# Mutating an antibody Fv against an ABM domain protein

The target, an ABM domain-containing protein from Pseudomonadota: MPKLAIIATIDVAPGTRDKVLPLLMAHRTRSLKDEPGTLEFNVLVPRDDAAKLLLHEVYQDEAAFEAHRNAPSIAQFRKESAEFGVKVAGTWCTPAE

The starting antibody Fv: VH: QVQLVQSGAEVKKPGSSVKVSCKASGYTFTSYTMHWVRQAPGQGLEWMGWINPGNGNAQYNEKFKGRVTITADKSTSTAYMELSSLRSEDTAVYYCARSERGLLYWGQGTTVTVSS VL: DIQMTQSPSSLSASVGDRVTITCKASQNIDNELAWYQQKPGKAPKSLISSASTLQSGVPSRFSGSGSGTDFTLTISSLQPEDFATYFCQQDYQVPYTFGQGTKVEIK

In silico complex, binder last:
Amino acid sequence: MPKLAIIATIDVAPGTRDKVLPLLMAHRTRSLKDEPGTLEFNVLVPRDDAAKLLLHEVYQDEAAFEAHRNAPSIAQFRKESAEFGVKVAGTWCTPAE
Amino acid sequence: QVQLVQSGAEVKKPGSSVKVSCKASGYTFTSYTMHWVRQAPGQGLEWMGWINPGNGNAQYNEKFKGRVTITADKSTSTAYMELSSLRSEDTAVYYCARSERGLLYWGQGTTVTVSS
Amino acid sequence: DIQMTQSPSSLSASVGDRVTITCKASQNIDNELAWYQQKPGKAPKSLISSASTLQSGVPSRFSGSGSGTDFTLTISSLQPEDFATYFCQQDYQVPYTFGQGTKVEIK
């Protein structure tokens, strides 16, 4: 079964990254704990763009990613981060071997 | 080739149930969610629910609460949608669709007609 | 539920015309928006995923753009086979929802 990787860019409103980052880290912790098919969830802070965060995520398969997108943790993050103008765009990748 | 082949057209009376099958081939059945979407004559598309065939977990559109059941049989790579307590407004084409990368890949459709 | 509103509901165009269809979501859906083409009596056909990713085998005259709440499907030079109904769909959260459709007719 091929694993799925997602490279995601998160845009935040100017000056709000320090407020979004803790919410995103809590979301990461909940997902890794509660979602068996969420295998990796890495949060990266760009050094030269204060309005962005990057994610590297790995899922067991497409169905696992669909489960993650509809899980309680992402619903909570979406509510908590709505006031900071968070927008997410992802690229679907196959991990190279 | 990915193929989703659905069971044939059905004519049902109000109050009865219908169970539509969707046989999948050409991919790993348990690795993708299977969705059910319907389209009444001359109308738009309406998402009914989905199943993860790997673990059997399903979610439903609340509009169909208590009337729809979605199941999957891993041994035959077949998904099923059962709609109970049929009404005339349930007359529609019912599609199964496999989700991949945020996009649905559709079966040929099954016409269900509910009439006296 | 996330409401998807398409504009226009229908349009008449000639072969060779540039056609633009818009889709608005009632809340942010990031880039999680798909476009489908449907001809009478047929199942929908996938065109675009993730707002702008063209599916294999779909002609390059089709393109998609947008993020957040406002999305656009463009056909740069309409061909006879493009007369159909087009639907957007969000896959951001369940229940997944579709736009009402835009019927593209020959002028």

The site combines helical target residues (E62, A63, E66, A67, R69, N70, R78), a strand running from K87 to W92, and loop residues M1, D61 and V86. At the start, the heavy chain mainly covers D61 to E66, while the light chain reaches E66, R69, N70, R78 and V88.

Binder residues are labelled heavy or light and numbered sequentially along each chain; unlabelled residues belong to the target. Every structure and binding outcome here is an in silico prediction, with nothing measured. Each round mutates the incumbent, the best design so far, and is compared with it.

## Round 1: light D30H

Light D30H, in CDR-L1, gives a much poorer predicted binder. The aspartate lies against V88 and hydrogen-bonds to its backbone. With histidine, the model cannot place the antibody reliably, so there are no new contacts to read. The larger ring may fit badly beside the strand. The starting design remains the incumbent.

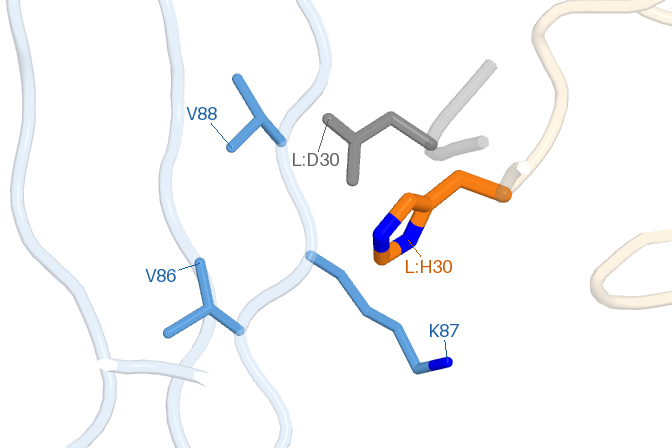
Light D30H beside V86, K87 and V88, with the old side chain in gray, the new one in orange and target residues in blue. These views use one predicted model apiece and draw its polar contacts as dashes; some don't hold up in repeat predictions, and the text doesn't count them.

## Round 2: heavy E100H

With heavy E100H, in CDR-H3, the Fv is a better predicted binder. The glutamate holds a negative charge close to that of E62, whereas histidine hydrogen-bonds to E62. Replacing a repulsion with an attraction probably explains the gain. This design becomes the incumbent.

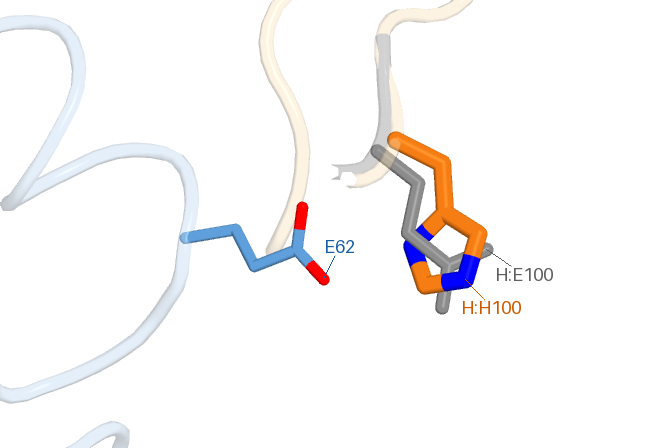
Heavy E100H beside E62.

## Round 3: heavy S31G

Heavy S31G, in CDR-H1, leaves predicted binding about level. Glycine gives up the serine's contact with M1 and D61 but keeps the main-chain hydrogen bonds to E62 and A63, which need no side chain. Elsewhere, light N31 settles against A89. The serine side chain seems to add little in this design, and the incumbent stands.

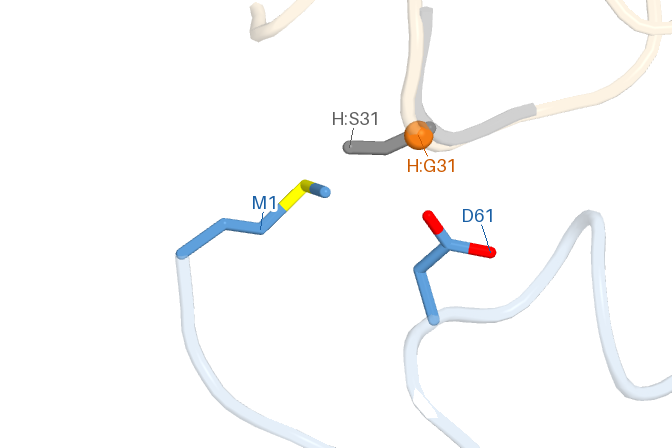
Heavy S31G with M1 and D61.

## Round 4: heavy S31K

The heavy S31K variant is neither a clearly better nor a poorer predicted binder. Lysine preserves the serine's contacts and adds a salt bridge to D61, while heavy T28 loses touch with M1. That loss, or the cost of ordering a flexible side chain, may offset the charge pair. Serine stays.

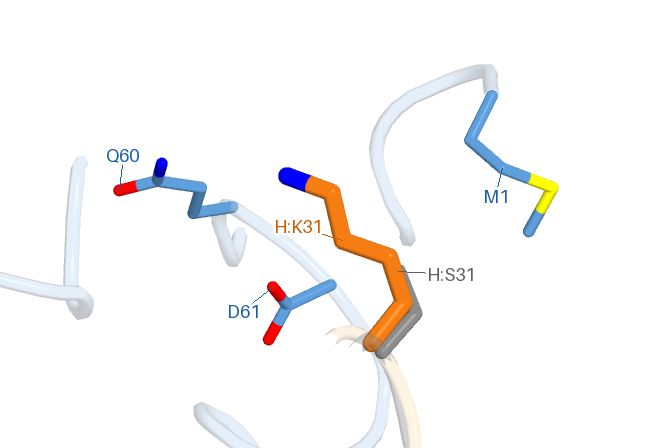
Heavy S31K with M1, Q60 and D61.

## Round 5: heavy T28L, T30H and G102I

Together, heavy T28L, T30H and G102I make a much poorer predicted binder. Leucine loses the threonine's contact with M1, histidine only grazes D61 and A63 as its predecessor does, and isoleucine gives up the glycine's faint contact with W92. The backbone hydrogen bond from heavy R101 to E62 also disappears, despite some new packing elsewhere.

A branched residue in place of glycine could distort CDR-H3, but no mutation is tested alone. All are dropped.

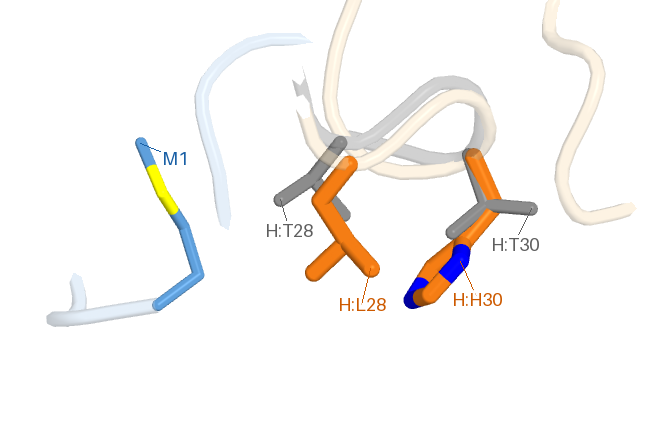
Heavy T30H and T28L with M1.

## Round 6: heavy T33D, R101F and G102N

The combination of heavy T33D, R101F and G102N is a far poorer predicted binder. Threonine at heavy 33 rests on A63 and E66; aspartate loses A63 and brings a like charge up to E66. Phenylalanine still meets W92 but lacks the arginine's backbone hydrogen bond to E62, and asparagine makes no lasting contact.

Heavy S31 also loses its main-chain bond to E62, though light N31 gains contacts with A89 and G90. Repulsion and weaker anchoring on the helix plausibly share the blame. The incumbent is unchanged.

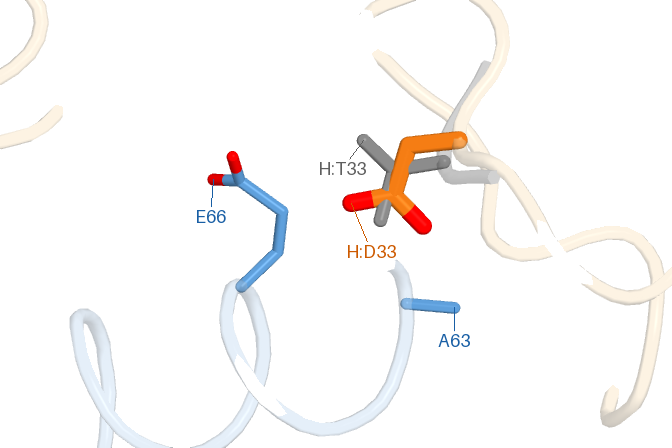
Heavy T33D with A63 and E66.

## Round 7: light N31W

Light N31W, in CDR-L1, yields a better predicted binder. Asparagine only brushes V88 and A89, while tryptophan spreads across A89, G90 and W92. Alanine and glycine leave room close to the strand, and a broad aromatic ring likely buries that surface well. The new incumbent carries heavy H100 and light W31.

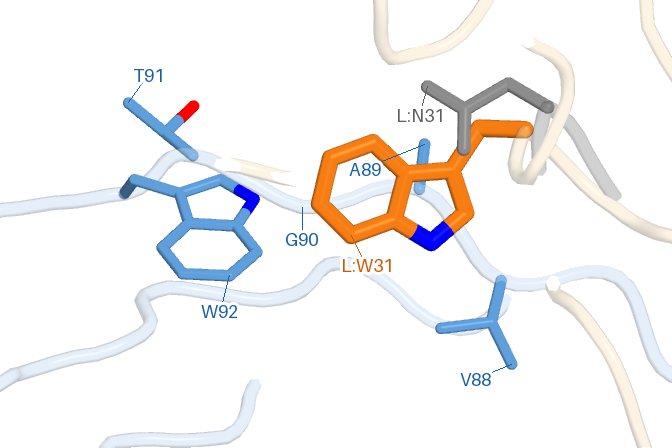
Light N31W along the strand from V88 to W92.

## Round 8: heavy N52F, light W31Y and Q93D

Heavy N52F with light W31Y and Q93D produces a much poorer predicted binder. Beforehand, heavy N52 (CDR-H2) is marginally in contact with A63, light Q93 (CDR-L3) skims N70 and R78, and light W31 covers the strand. The variant has no dependable modelled arrangement on the target, so contacts cannot explain the drop. The incumbent holds.

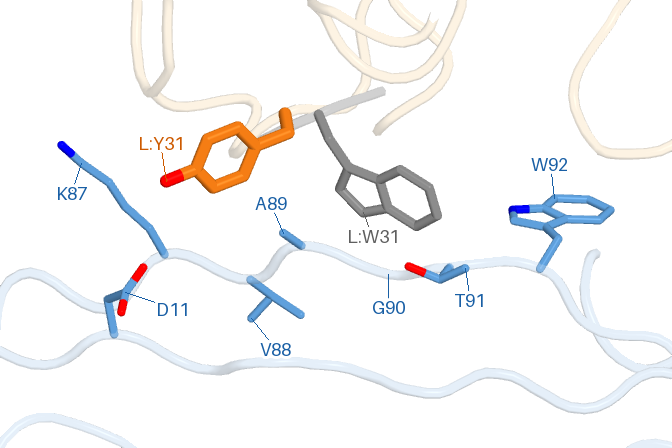
Light W31Y with D11 and the strand from K87 to W92.

## Round 9: heavy Y32L, light N28P and E32V

A poorer predicted binder results from heavy Y32L, light N28P and light E32V. Leucine keeps the tyrosine's contact with E62, and proline loses the asparagine's slight reach to V86 and K87. Valine cannot form the glutamate's salt bridge and hardly meets R69.

Light W31 also slips off G90. Heavy T33 and H35 gain hydrogen bonds to E66, and heavy W50 reaches A67, evidently without compensating. The missing salt bridge is a likely contributor, though it is not isolated. None of these mutations is kept.

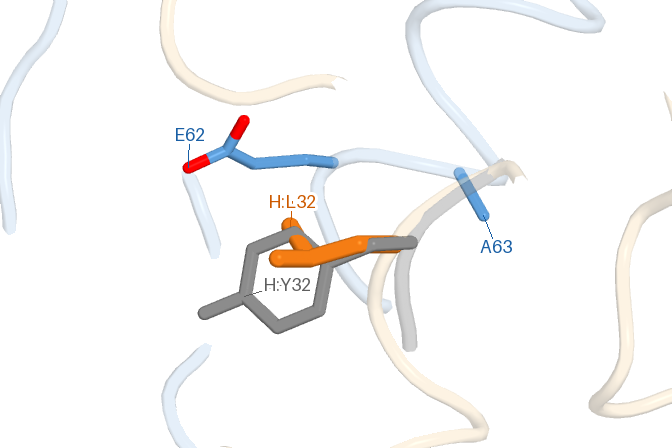
Heavy Y32L with E62 and A63.

## Round 10: heavy T33F, light D91F and V94A

Heavy T33F, light D91F and light V94A together give a better predicted binder. The heavy-chain phenylalanine extends the threonine's coverage of A63 and E66 to A67, and small alanines on a helix offer a plausible seat for a ring. The CDR-L3 mutations shed contacts: light F91 loses the aspartate's salt bridge to R69, and light A94 loses the valine's packing and backbone hydrogen bond at N70.

Around them, heavy S31 gains a hydrogen bond to D61, heavy H35 to E66 and heavy W50 to N70, while light Y96 lets go of E66. The heavy chain appears to take over more of the helix. Credit belongs to the set, and all three enter the incumbent.

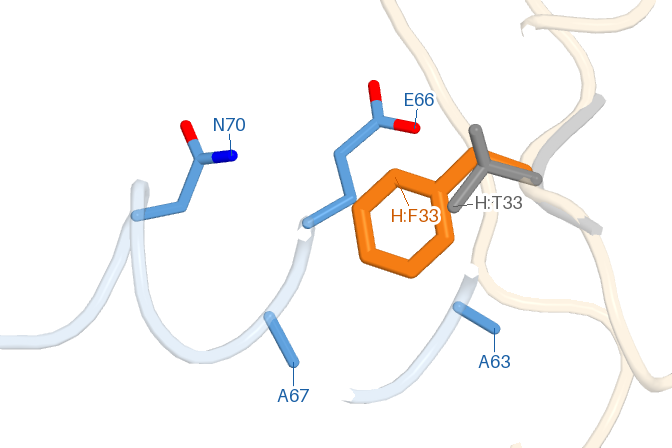
Heavy T33F with A63, E66, A67 and N70.

## Round 11: light D30N

With light D30N, the Fv is a comparable predicted binder. Asparagine loses the contact that aspartate now makes with K87, but still sits against V88 and hydrogen-bonds to its backbone. Size and hydrogen bonding seem to matter more here than charge. The incumbent keeps aspartate.

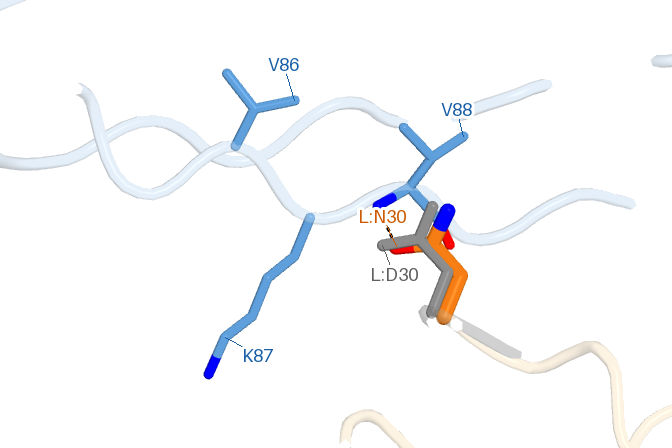
Light D30N with V86, K87 and V88.

## Round 12: heavy T30S, light Y92W and Y96W

The Fv bearing heavy T30S, light Y92W and light Y96W is a far poorer predicted binder. Serine, like threonine, stays at the fringe of D61 and A63. In CDR-L3, light W92 still leans on R78 but lacks the tyrosine's side-chain and backbone hydrogen bonds to it. Light W96 loses the bond to N70 and only skims E66.

Heavy H35 and S99 lose their hydrogen bonds to E66, and heavy W50 trades its bond to N70 for packing against E66. The bulkier rings may disturb this polar network. The set is discarded.

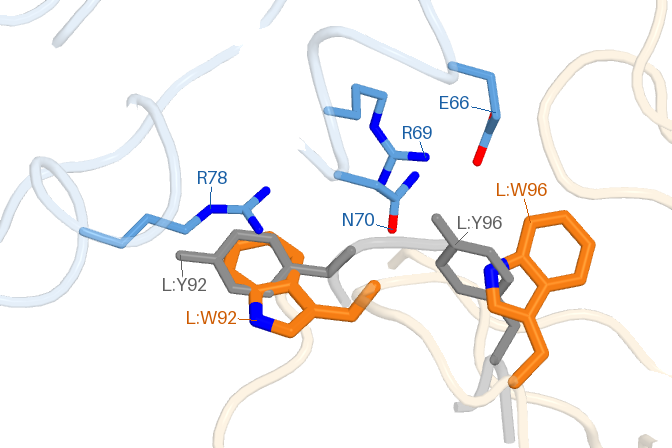
Light Y92W and Y96W with E66, R69, N70 and R78.

## Round 13: light D30A, Y92I and Q93I

Light D30A, Y92I and Q93I add up to a much poorer predicted binder. Alanine keeps contact with V88 but loses K87 and the hydrogen bond. Light I92 touches R78 without the tyrosine's hydrogen bonds, and light I93 just reaches R78 where glutamine has no stable contact.

The bonds from heavy H35, S99 and W50 to the helix vanish, while light N28 bonds to the V86 backbone and light Y96 to E66. Stripping out polar anchors probably outweighs those gains. The incumbent stays.

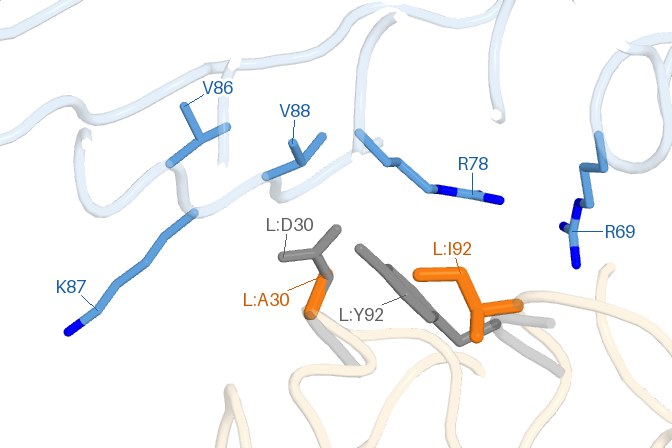
Light Y92I and D30A with R69, R78, V86, K87 and V88.

## Round 14: heavy F33V, W50V and light Y92D

Combining heavy F33V, heavy W50V and light Y92D makes a far poorer predicted binder. Heavy V33 no longer reaches A67, and heavy V50 loses the tryptophan's packing and hydrogen bond at N70. Light D92 replaces the tyrosine's contacts with a salt bridge to R78.

Hydrogen bonds from heavy S31 to D61 and from heavy H35 and S99 to E66 also go, although others form at E62 and E66. A new charge pair apparently cannot make up for the lost aromatic surface. Nothing is carried forward.

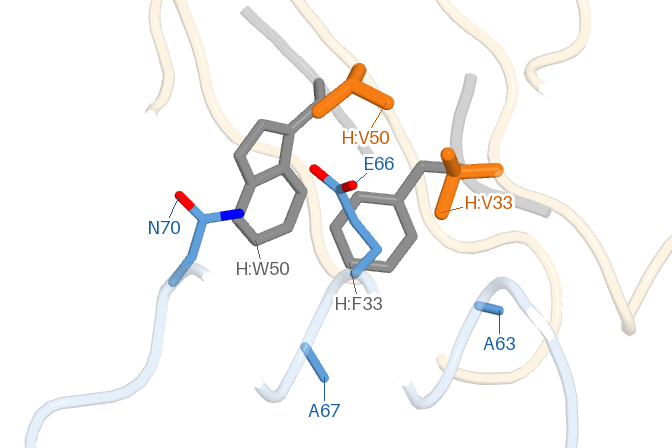
Heavy F33V and W50V with A63, E66, A67 and N70.

## Round 15: heavy S31P

Heavy S31P is a poorer predicted binder than the incumbent. Proline retains contact with M1 and D61 and the main-chain bond to A63, but cannot supply the hydrogen bond that serine now makes to D61. Heavy H35, S99 and W50 lose their bonds to the helix too, suggesting that the rigid ring shifts the heavy chain's fit. Serine is retained.

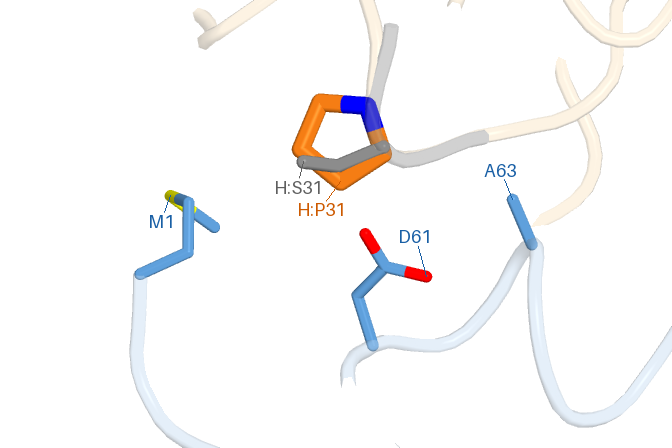
Heavy S31P with M1, D61 and A63.

## Round 16: light D30L

Light D30L gives a poorer predicted binder. Leucine still touches V88 but loses K87 and cannot hydrogen-bond to the strand. Neighbouring light W31 loses G90 and picks up V88. Alongside the histidine and asparagine results, this suggests the position needs a side chain that is both compact and polar. Aspartate remains.

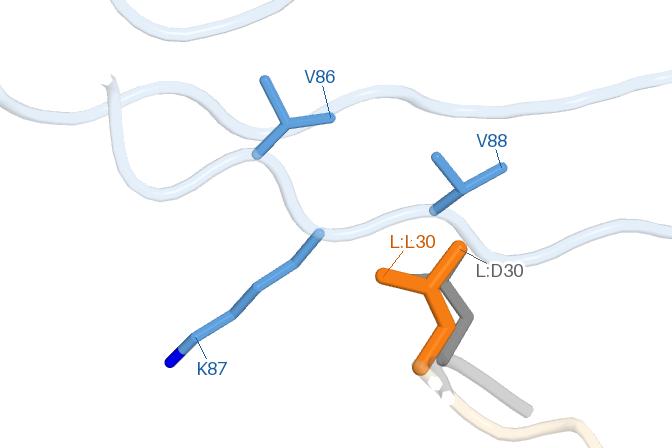
Light D30L with V86, K87 and V88.

## Round 17: heavy S31Y

With heavy S31Y, the design is a poorer predicted binder. Tyrosine keeps the main-chain bond to A63 and rests against D61, but no longer hydrogen-bonds to it. Both this residue and heavy T28 lose M1, while light W31 gains T91.

Glycine and lysine are tolerated here in an earlier design, where serine lacks the D61 bond. The cost may therefore reflect that lost bond, a poor fit for rings, or both. The incumbent stands.

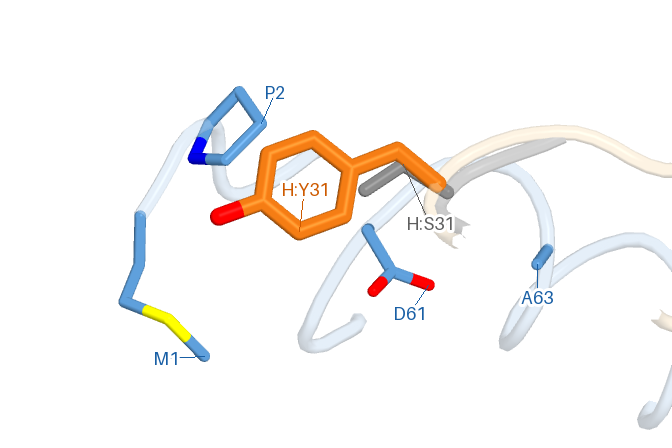
Heavy S31Y with M1, P2, D61 and A63.

## The final design

The best design overall comes from round 10 and carries heavy T33F and E100H with light N31W, D91F and V94A. It is a far better predicted binder than the start, and its interface is modelled with confidence.

Its sequence: VH: QVQLVQSGAEVKKPGSSVKVSCKASGYTFTSYFMHWVRQAPGQGLEWMGWINPGNGNAQYNEKFKGRVTITADKSTSTAYMELSSLRSEDTAVYYCARSHRGLLYWGQGTTVTVSS VL: DIQMTQSPSSLSASVGDRVTITCKASQNIDWELAWYQQKPGKAPKSLISSASTLQSGVPSRFSGSGSGTDFTLTISSLQPEDFATYFCQQFYQAPYTFGQGTKVEIK

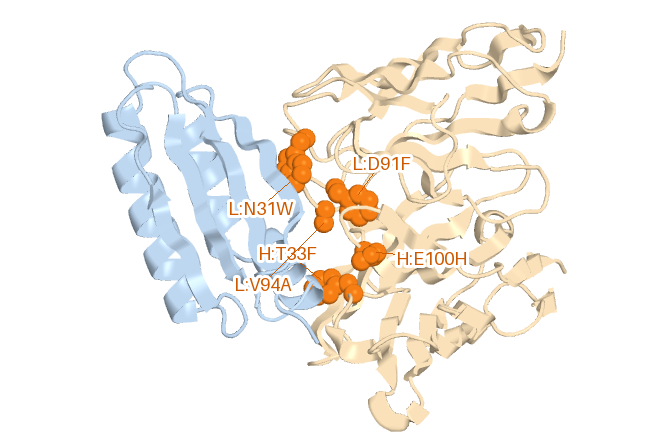
The whole final complex, with the target in pale blue, the binder in pale orange and side chains that differ from the start as orange spheres.

## What this target wants

Along the acidic helix, the predictions favor hydrogen-bond partners: heavy H100 for E62, heavy H35 and S99 for E66, and a small serine at heavy 31 for neighbouring D61. Heavy R101 adds a backbone bond to E62 and contact with W92. Acidic side chains facing E62 or E66 are best avoided, as are proline and tyrosine at heavy 31.

On the strand, they favor aspartate or asparagine at light 30 for the V88 backbone, over histidine or leucine, and tryptophan at light 31 across A89, G90 and W92.

On evidence from combined mutations only, they also favor heavy F33 over A63 to A67, heavy W50 and light Y96 at N70, light E32 paired with R69, light Y92 at R78, and glycine at heavy 102. Extra salt bridges bring no evident predicted gain in the variants that form them. The favored pattern is aromatic cover over the target's small residues, with the surrounding hydrogen bonds kept intact.